# Antibody Fv design against a Chloroflexota NIPSNAP domain protein

## The starting design and its footprint

The starting design was an antibody Fv modelled against a NIPSNAP domain-containing protein from a Chloroflexota bacterium. The structures and binding effects described here came from prediction, so they are informed guesses rather than measurements.

Target sequence: MIAQLRVYTINLGQMDAWLKIFHAEAMPLIRKHGMDVDGMWTDLPRERFIWFRTYQDEADMERRDAAFYGDPEWLELMDRIRAHEAHREITIVRQVSILS

Starting Fv: VH: EVQLVESGGGLVQPGGSLRLSCAASGFTFSGSYMHWVRQSPGKGLEWVARINYDGTSKRYADSVKGRFTISADTSKNTAYLQMNSLRAEDTAIYYCSRLNPVTDEGFGYWGQGTLVTVSS VL: DIQMTQSPILLSASVGDRVTITCRASQDINSWLAWYQQRTNGSPRLLIYSANSLQSGVPSRFSGSRSGTDFTLTISSLQPEDIADYYCQQALKTPWTFGAGTKVEIK

The predicted pose of the binder on its target:
């Protein structure tokens, strides 16, 4: 299992608006394309939004991301999403088992 | 490896037509997203059009809207640009290109380009 | 449309020099900016996305930075293979627009 660790720096004063648009519009579209949202956090100063998007493997990631970004609904949303994000960083990560 | 190969460029008279092809390999074309970007001495690099793989979403730059038609054939893993009513300012190298699928940002994949010359 | 203004148009430098190319956006684009390299007779090659994120396979001597609407591509130690044209591109919204380019040559 792999994931994208996504860390977004949100424009000052826009975190509440960002959370509203992400919850109301982005999350339903992500789920429409079969992608899991494994946790969402802000940092304590509420300047960054931190979340994971999970996939079975790299081929699954490419397929689902391509379908998502090719969706007309994403194309209608993109400008508003990008207008809130001062910066973003995406790291592809692999799950490490936790032994008990 | 991802590969994009353009073809179909050539010399054409103003008002003429030409059809460009972009053959893709090394990735899943279904669910993919293809763009045309052109480069000319007068205007530099200019985004022209995009299509999602099944043709349900198409967008064009204002400079070509109504004259160019983008399409795709998933069975041949190929995108097309039908160029009609060609003008001298359409003279350019035409590239097909794909955004980085993880970021949806930046044209990470380019073909070699095909030259279109519109001249009387 | 968002206009991208590059400077300089031409940059002559020696091998080993630190090279800096700038790009200014006509409006705020956050960090939605990409940099491309194009060698003579070649296709554009993505170097940097999101203003400062290095594309896979690009040498670490390339880096990007942002100050407001001003963006900078830096080559820390110019190599002969870095002779090329360089372009910026805004990725905030369509139509995506490019700078006019900067030609880098060895003097």
């Amino acid at each position: 299992m792999i994931a994208q660790l996504r860390v977004y720096t949100i424009n000052l004063g826009q975190m509440d608006a960002w959370l509203k648009i992400f919850h109301a519009e982005a999350m339903p579209l992500i789920r429409k394309h079969g992608m899991d949202v494994d946790g969402m956090w802000t940092d304590l100063p509420r300047e960054r939004f931190i979340w994971f998007r999970t996939y079975q493997d790299e081929a699954d990631m490419e397929r689902r991301d391509a379908a998502f970004y090719g969706d007309p609904e994403w194309l209608e949303l993109m400008d508003r999403i990008r207008a809130h994000e001062a910066h973003r960083e995406i790291t592809i990560v692999r799950q490490v088992s936790i032994l008990s | 490896e991802v590969q994009l190969v353009e073809s179909g460029g050539g010399l054409v008279q103003p008002g003429g037509s030409l059809r460009l092809s972009c053959a893709a390999s090394g990735f899943t074309f279904s669910g993919s997203y293809m763009h045309w970007v052109r480069q000319s001495p007068g205007k530099g690099l200019e985004w022209v059009a995009r299509i999602n793989y099944d043709g349900t979403s198409k967008r064009y730059a204002d400079s070509v809207k109504g004259r160019f038609t983008i399409s795709a054939d998933t069975s041949k893993n190929t995108a097309y640009l039908q160029m009609n009513s060609l003008r001298a300012e359409d003279t350019a190298i035409y590239y097909c290109s794909r955004l980085n699928p993880v970021t949806d940002e930046g044209f990470g994949y380019w073909g070699q380009g095909t030259l279109v010359t519109v001249s009387s | 449309d968002i206009q991208m203004t590059q400077s300089p148009i031409l940059l002559s430098a020696s091998v080993g020099d630190r090279v800096t190319i700038t790009c200014r956006a006509s409006q705020d684009i956050n960090s939605w900016l990409a940099w491309y390299q194009q060698r003579t007779n070649g296709s554009p090659r993505l170097l940097i996305y999101s203003a400062n994120s290095l594309q896979s396979g690009v040498p670490s001597r390339f880096s990007g930075s942002r100050s407001g609407t001003d963006f900078t591509l830096t080559i820390s130690s110019l190599q002969p293979e870095d002779i090329a044209d360089y372009y910026c591109q805004q990725a905030l919204k369509t139509p995506w627009t490019f700078g006019a380019g900067t030609k880098v040559e060895i003097k």

Binder residues are marked HC (heavy chain) or LC (light chain), and unmarked residues belong to the target. Numbering runs sequentially along each chain, not by an antibody scheme.

The Fv sat across a helical surface and an adjoining strand. CDR-H1 and CDR-H2 rested on Gly70, Pro72 and Leu75. CDR-H3 reached toward Arg6, Met61 and Tyr69, while HC Asp104 and HC Glu105 formed salt bridges with Arg82 and Arg88, respectively. CDR-L1 followed the stretch from Arg82 to Arg88, hydrogen bonding largely to its backbone, and CDR-L3 also met Arg82.

Each round mutated the template, meaning the best design up to that point, and was compared with it.

## Around Arg82 and Arg88

In round 1, LC Ala91→Leu in CDR-L3 was predicted to weaken binding. Both residues hydrogen bonded to Arg82 through their backbone, so the larger side chain added no target contact. Leucine may have crowded its surroundings, although the contacts did not show a cause. The template kept alanine.

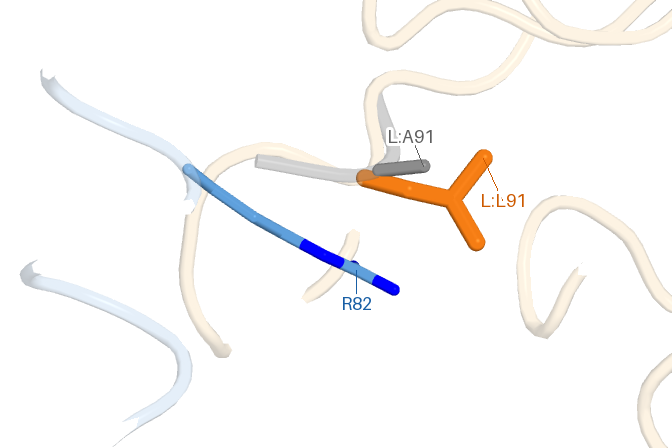
LC Ala91→Leu beside Arg82, with the old side chain in gray, the new one in orange and the target in blue. Throughout, dashed lines are the polar contacts of just the one model drawn; the text follows the consensus of the predictions, so the two can differ.

Round 2 tested HC Asn100→Gln in CDR-H3, which was predicted to leave binding about the same. Neither residue held a steady contact with the target, and lengthening the amide side chain by one carbon apparently mattered little. The mutation was not adopted here.

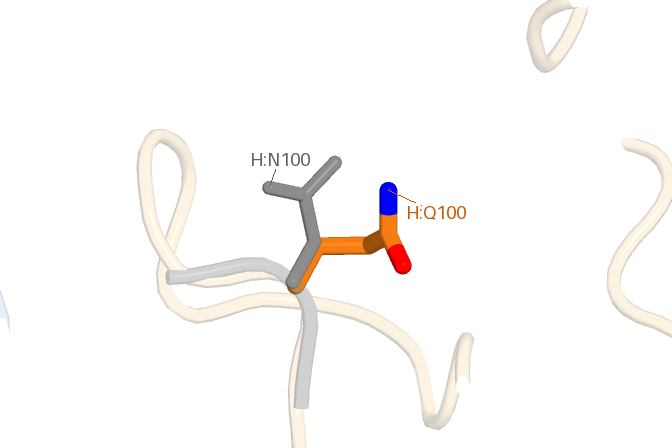
HC Asn100→Gln, with no target residue near enough to be drawn.

HC Glu105→Asp, also in CDR-H3, gave a predicted loss in round 3. Glutamate had formed a salt bridge with Arg88, whereas aspartate only grazed it, and the backbone hydrogen bond from HC Val102 to Arg6 disappeared too. The charge was unchanged, which suggested that the shorter side chain lacked the necessary reach. Glutamate stayed.

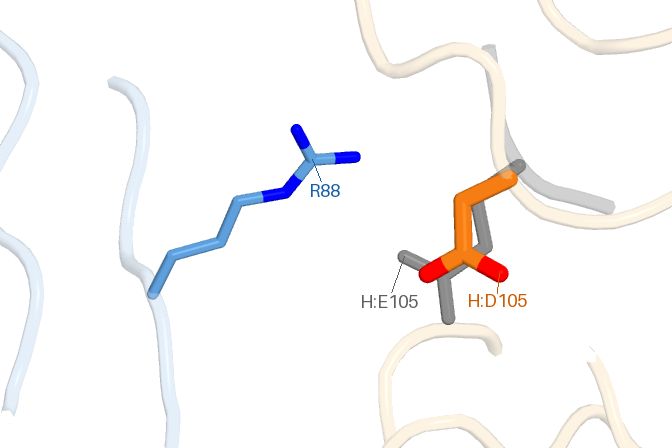
HC Glu105→Asp next to Arg88.

With LC Ser50→Arg in CDR-L2, the round 4 design was predicted to bind far more weakly. Serine had lain in light contact with His87 and Arg88. The mutant could not be placed on the target with confidence, so its contacts were uncertain. A long, positive side chain near Arg88 could plausibly have caused repulsion or crowding, and the mutation was dropped.

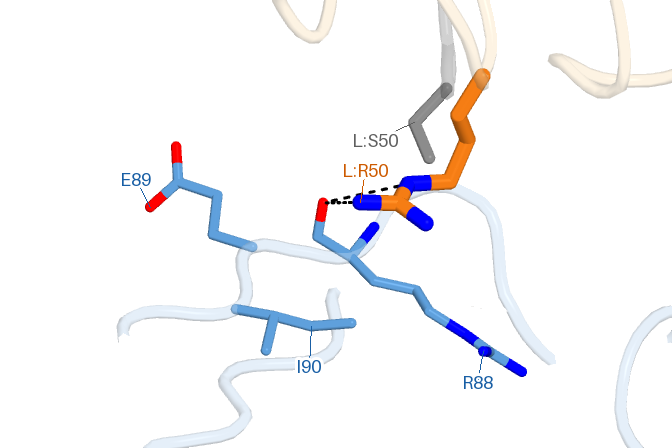
LC Ser50→Arg with Arg88, Glu89 and Ile90.

## CDR-H1 and the light-chain loops

Round 5 introduced HC Gly31→Ala in CDR-H1 and was predicted to boost binding. Glycine and alanine both just brushed Ala66 and Ala67, so the contacts did not explain the gain. Alanine restricts the backbone more than glycine and might have steadied the loop in this design. The mutant became the template.

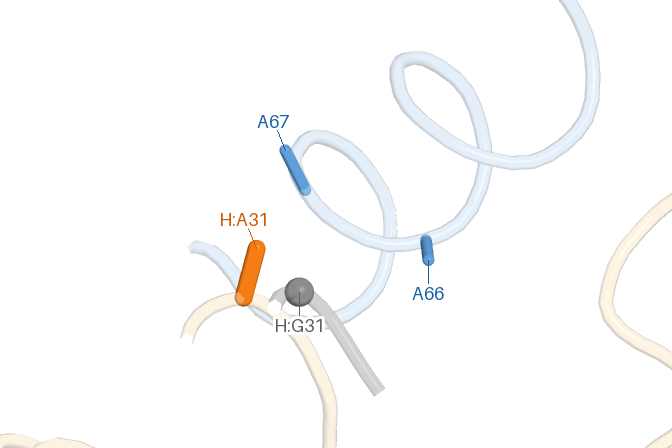
HC Gly31→Ala near Ala66 and Ala67.

Round 6 repeated LC Ala91→Leu on the new template, and the predicted loss was large. As before, the backbone hydrogen bond to Arg82 survived and leucine added nothing against the target. The agreement between the two backgrounds suggested that this position had little room for a bulky, branched side chain. Alanine was retained.

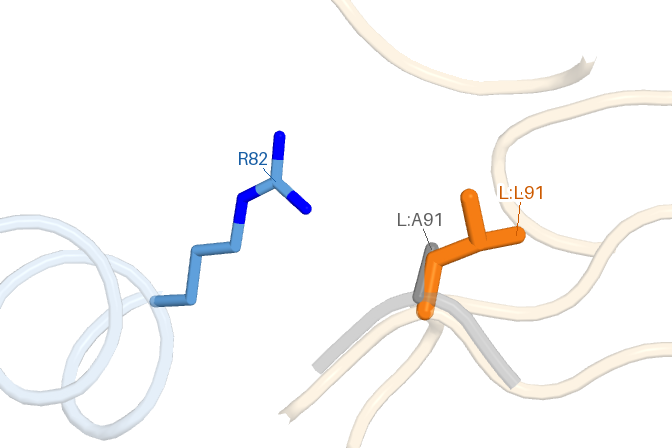
LC Ala91→Leu and the neighboring Arg82.

In round 7, LC Trp32→Tyr in CDR-L1 was predicted to be tolerated, with little net change. Tryptophan had packed against Arg82, Glu85 and Arg88 and hydrogen bonded to the backbone of Arg82 and Glu85. Tyrosine still lay against both arginines and hydrogen bonded to Glu85 and Arg88. Elsewhere, LC Asn30 gained a hydrogen bond to Asn11, while LC Trp96 lost its packing on Met78. Aromatic rings pair well with arginine side chains, and either ring seemed able to fill this role. The template kept tryptophan.

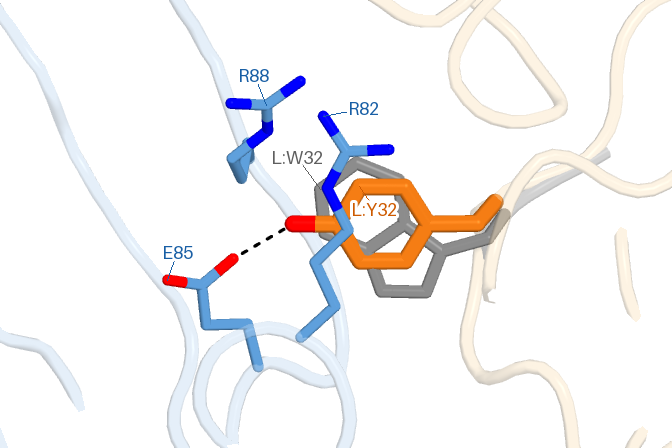
LC Trp32→Tyr among Arg82, Glu85 and Arg88.

LC Ser50→Asp was predicted to be roughly neutral in round 8. Where serine had only skimmed His87 and Arg88, aspartate packed on Arg88 and formed a salt bridge with it. The cost of stripping water from the charges may have offset the new attraction. Taken with round 4, this suggested that the site accepted a short acid much more readily than a long base. Serine remained in place.

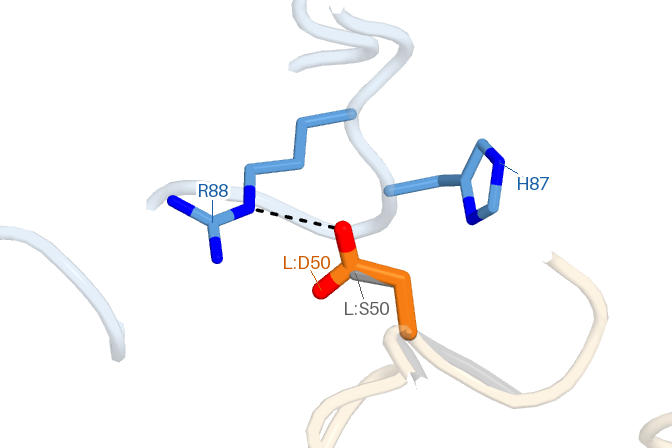
LC Ser50→Asp beside His87 and Arg88.

## The helical surface and CDR-L3

Round 9 combined HC Ala31→Gly, HC Tyr33→Thr and HC Asn100→Gln, and the design was predicted to bind more tightly. In CDR-H1, HC Tyr33 had packed on Tyr69 and Gly70, whereas the smaller threonine packed on Leu75, a suitable nonpolar partner for its methyl group. The restored HC Gly31 made only slight contact with Ala66, and HC Gln100 again had no steady target partner. The clearest contact change was thus at HC position 33, but threonine was never tested alone and could not be given the credit. All three mutations entered the template.

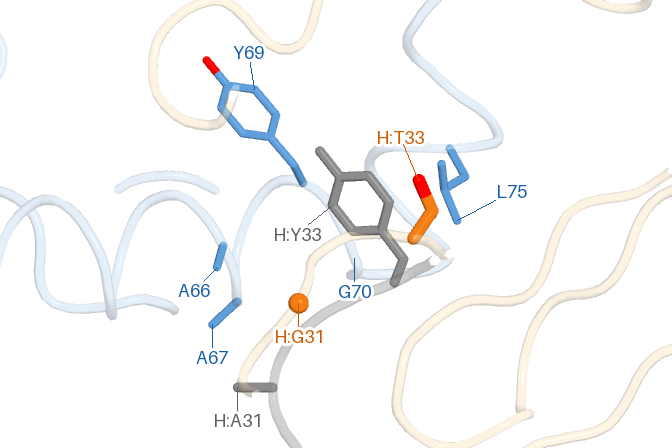
HC Tyr33→Thr and HC Ala31→Gly with Ala66, Ala67, Tyr69, Gly70 and Leu75.

LC Leu92→Gly in CDR-L3 was predicted to be advantageous in round 10. Leucine had packed on Arg82, while glycine made only glancing contact with Asp79 and Arg82. New hydrogen bonds appeared nearby, from LC Asn30 to Asn11, from the framework residue LC Arg66 to the Ala86 backbone, and from the LC Thr94 backbone to Asp79. In exchange, HC Asp104 lost its salt bridge with Arg82, and LC Lys93 no longer packed on Asp79. Removing the side chain may have let the light chain settle into a better fit. The glycine was carried forward.

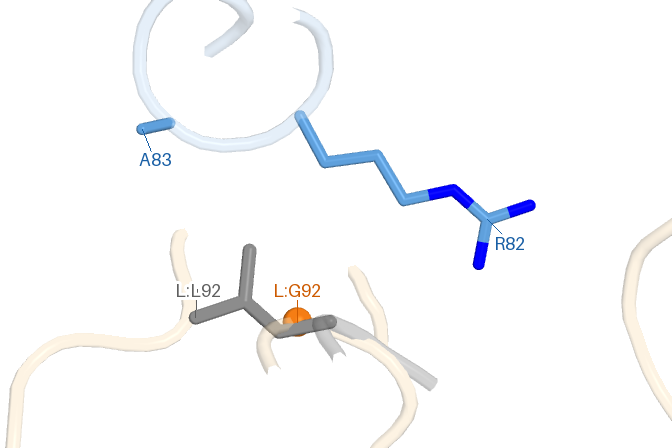
LC Leu92→Gly near Arg82 and Ala83.

## CDR-L1 and CDR-L2 along the strand

Round 11 tried LC Ser31→Tyr in CDR-L1, which was predicted to diminish binding. Tyrosine preserved the backbone-to-backbone hydrogen bond with Ala86 and packed on Ala86 and His87. However, serine's additional hydrogen bond to the Ala86 backbone was lost, as was the one from LC Arg66. A small hydroxyl close to the strand apparently served better than a large ring, and serine was kept.

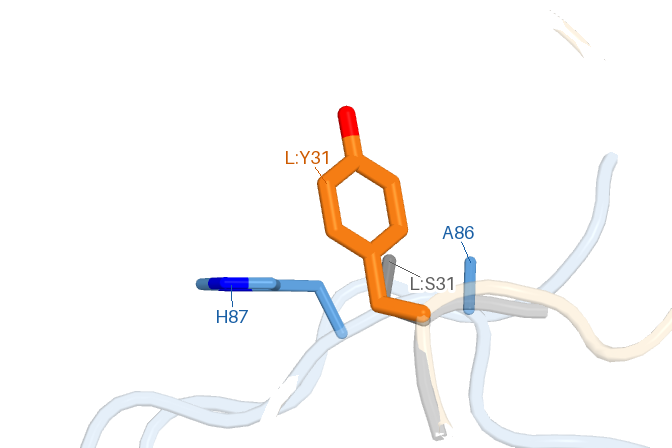
LC Ser31→Tyr against Ala86 and His87.

The round 12 mutation, LC Trp32→Met, was predicted to be damaging. Methionine packed only on Arg82, giving up tryptophan's packing on Glu85 and Arg88 and its hydrogen bonds to the target backbone. LC Ala91 also lost its bond to Arg82 and LC Thr94 its packing on Asp79, although the HC Asp104 salt bridge with Arg82 returned. Given the result with tyrosine, the position seemed to need a broad ring with a hydrogen-bonding group, which methionine lacks. The template was unchanged.

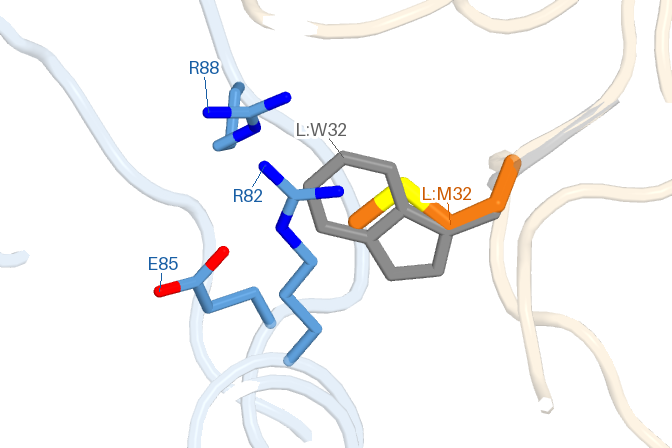
LC Trp32→Met with Arg82, Glu85 and Arg88.

For LC Asn52→Ser in CDR-L2, round 13 showed no appreciable change in predicted binding. Asparagine had hydrogen bonded to His87 in the starting design but only grazed it in this template, and serine did likewise. Either small polar residue appeared adequate at this peripheral site, and asparagine stayed.

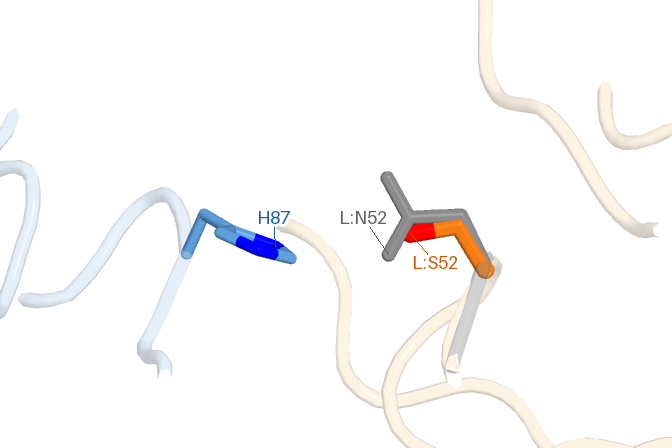
LC Asn52→Ser near His87.

## CDR-H3 and the wider interface

In round 14, HC Asp104→Glu was predicted to bind about as well as the template. Both acids packed on Tyr69 and hydrogen bonded to Arg82 through their backbone, though HC Val102 lost its backbone bond to Tyr69 in the mutant. Neither formed a salt bridge here, which may explain why length mattered less than at HC position 105. Aspartate was retained.

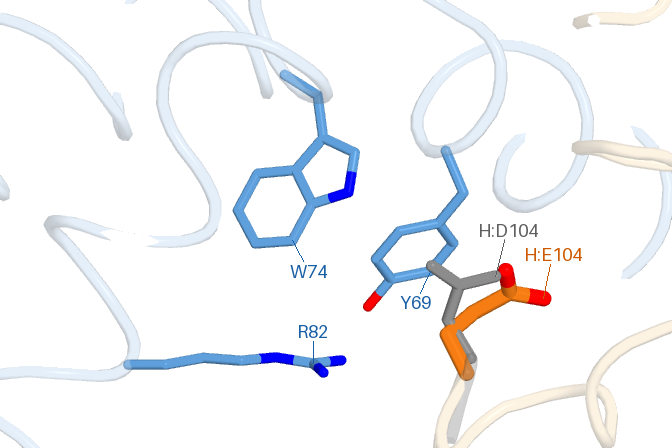
HC Asp104→Glu among Tyr69, Trp74 and Arg82.

HC Gly31→Ser, HC Arg50→Ser and LC Trp32→Asn together made up round 15, and the design was predicted to bind much worse. HC Ser31 gained a backbone-to-backbone hydrogen bond with Ala67, but HC Ser50 in CDR-H2 lost arginine's packing on Leu75. LC Asn32 offered only a hydrogen bond to Arg88 in place of tryptophan's broad contact.

Elsewhere, HC Ser32 came away from Ala66, HC Thr33 left Leu75, and HC Thr103 lost its backbone bond to Arg88, while HC Asp104 regained its salt bridge with Arg82. Reduced packing under both chains was a plausible cause, but the mutations' shares could not be separated. None was kept.

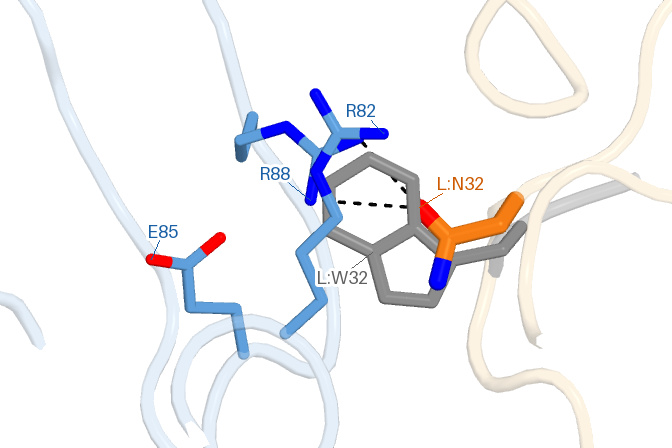
LC Trp32→Asn beside Arg82, Glu85 and Arg88.

Round 16 brought together HC Val102→Tyr, LC Gly92→Met and LC Thr94→Ile, for a predicted loss. HC Tyr102 kept valine's backbone bonds to Arg6 and Tyr69 and its packing on Met61 and Ile92, but traded contact with Gln4 for packing and a hydrogen bond with Glu62. LC Met92 packed on Arg82 and Ala83, where glycine had left space. LC Ile94, which has no hydroxyl, lost threonine's hydrogen bonds and close packing with Asp79.

In addition, HC Asn52 gained packing on Leu75 and LC Ser50 a backbone bond to His87, while LC Asn30 lost its bond to Asn11. Bulk in CDR-L3 may have undone the fit reached in round 10, though no single mutation could be blamed. The template stood.

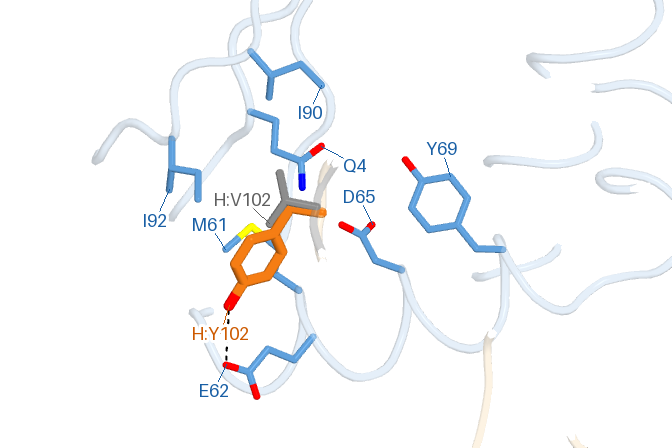
HC Val102→Tyr with Gln4, Met61, Glu62, Asp65, Tyr69, Ile90 and Ile92.

## The resulting design

The best design was the template from round 10, which differed from the start by HC Tyr33→Thr, HC Asn100→Gln and LC Leu92→Gly. It was predicted to bind far more tightly than the starting Fv, and its interface was modelled with confidence.

Final Fv: VH: EVQLVESGGGLVQPGGSLRLSCAASGFTFSGSTMHWVRQSPGKGLEWVARINYDGTSKRYADSVKGRFTISADTSKNTAYLQMNSLRAEDTAIYYCSRLQPVTDEGFGYWGQGTLVTVSS VL: DIQMTQSPILLSASVGDRVTITCRASQDINSWLAWYQQRTNGSPRLLIYSANSLQSGVPSRFSGSRSGTDFTLTISSLQPEDIADYYCQQAGKTPWTFGAGTKVEIK

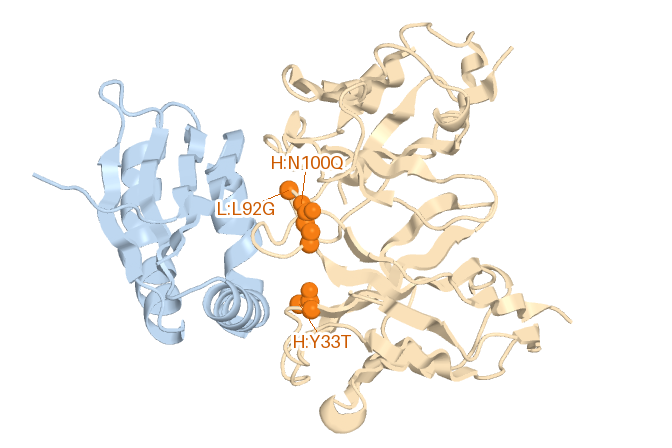
The final complex, with the target in pale blue, the binder in pale orange and the side chains that differ from the start as orange spheres.

## What the predictions favored on this target

The stretch from Arg82 to Arg88 carried much of the modelled interface. The predictions favored tryptophan or tyrosine at LC position 32 against the two arginines, a small serine at LC position 31 to bond with the Ala86 backbone, and glutamate at HC position 105 to reach Arg88. LC Asn30 and LC Arg66 added further hydrogen bonds to the target backbone. In CDR-L3, the preference was for small residues near Arg82, namely LC Ala91 and LC Gly92.

The best design also had LC Thr94 bonding to Asp79, HC Thr33 and HC Arg50 packing on Leu75, and HC Val102 against Gln4, Met61 and Ile92. These positions were changed only in combinations, so their individual requirements were less certain. HC positions 100 and 104 and LC position 52 accepted conservative swaps.

The predictions argued against arginine at LC position 50, bulk at LC positions 31, 91 and 92, loss of the ring at LC position 32, and a shorter acid at HC position 105. An extra salt bridge did not by itself bring a predicted gain, and a close fit along the target's backbone appeared to matter more.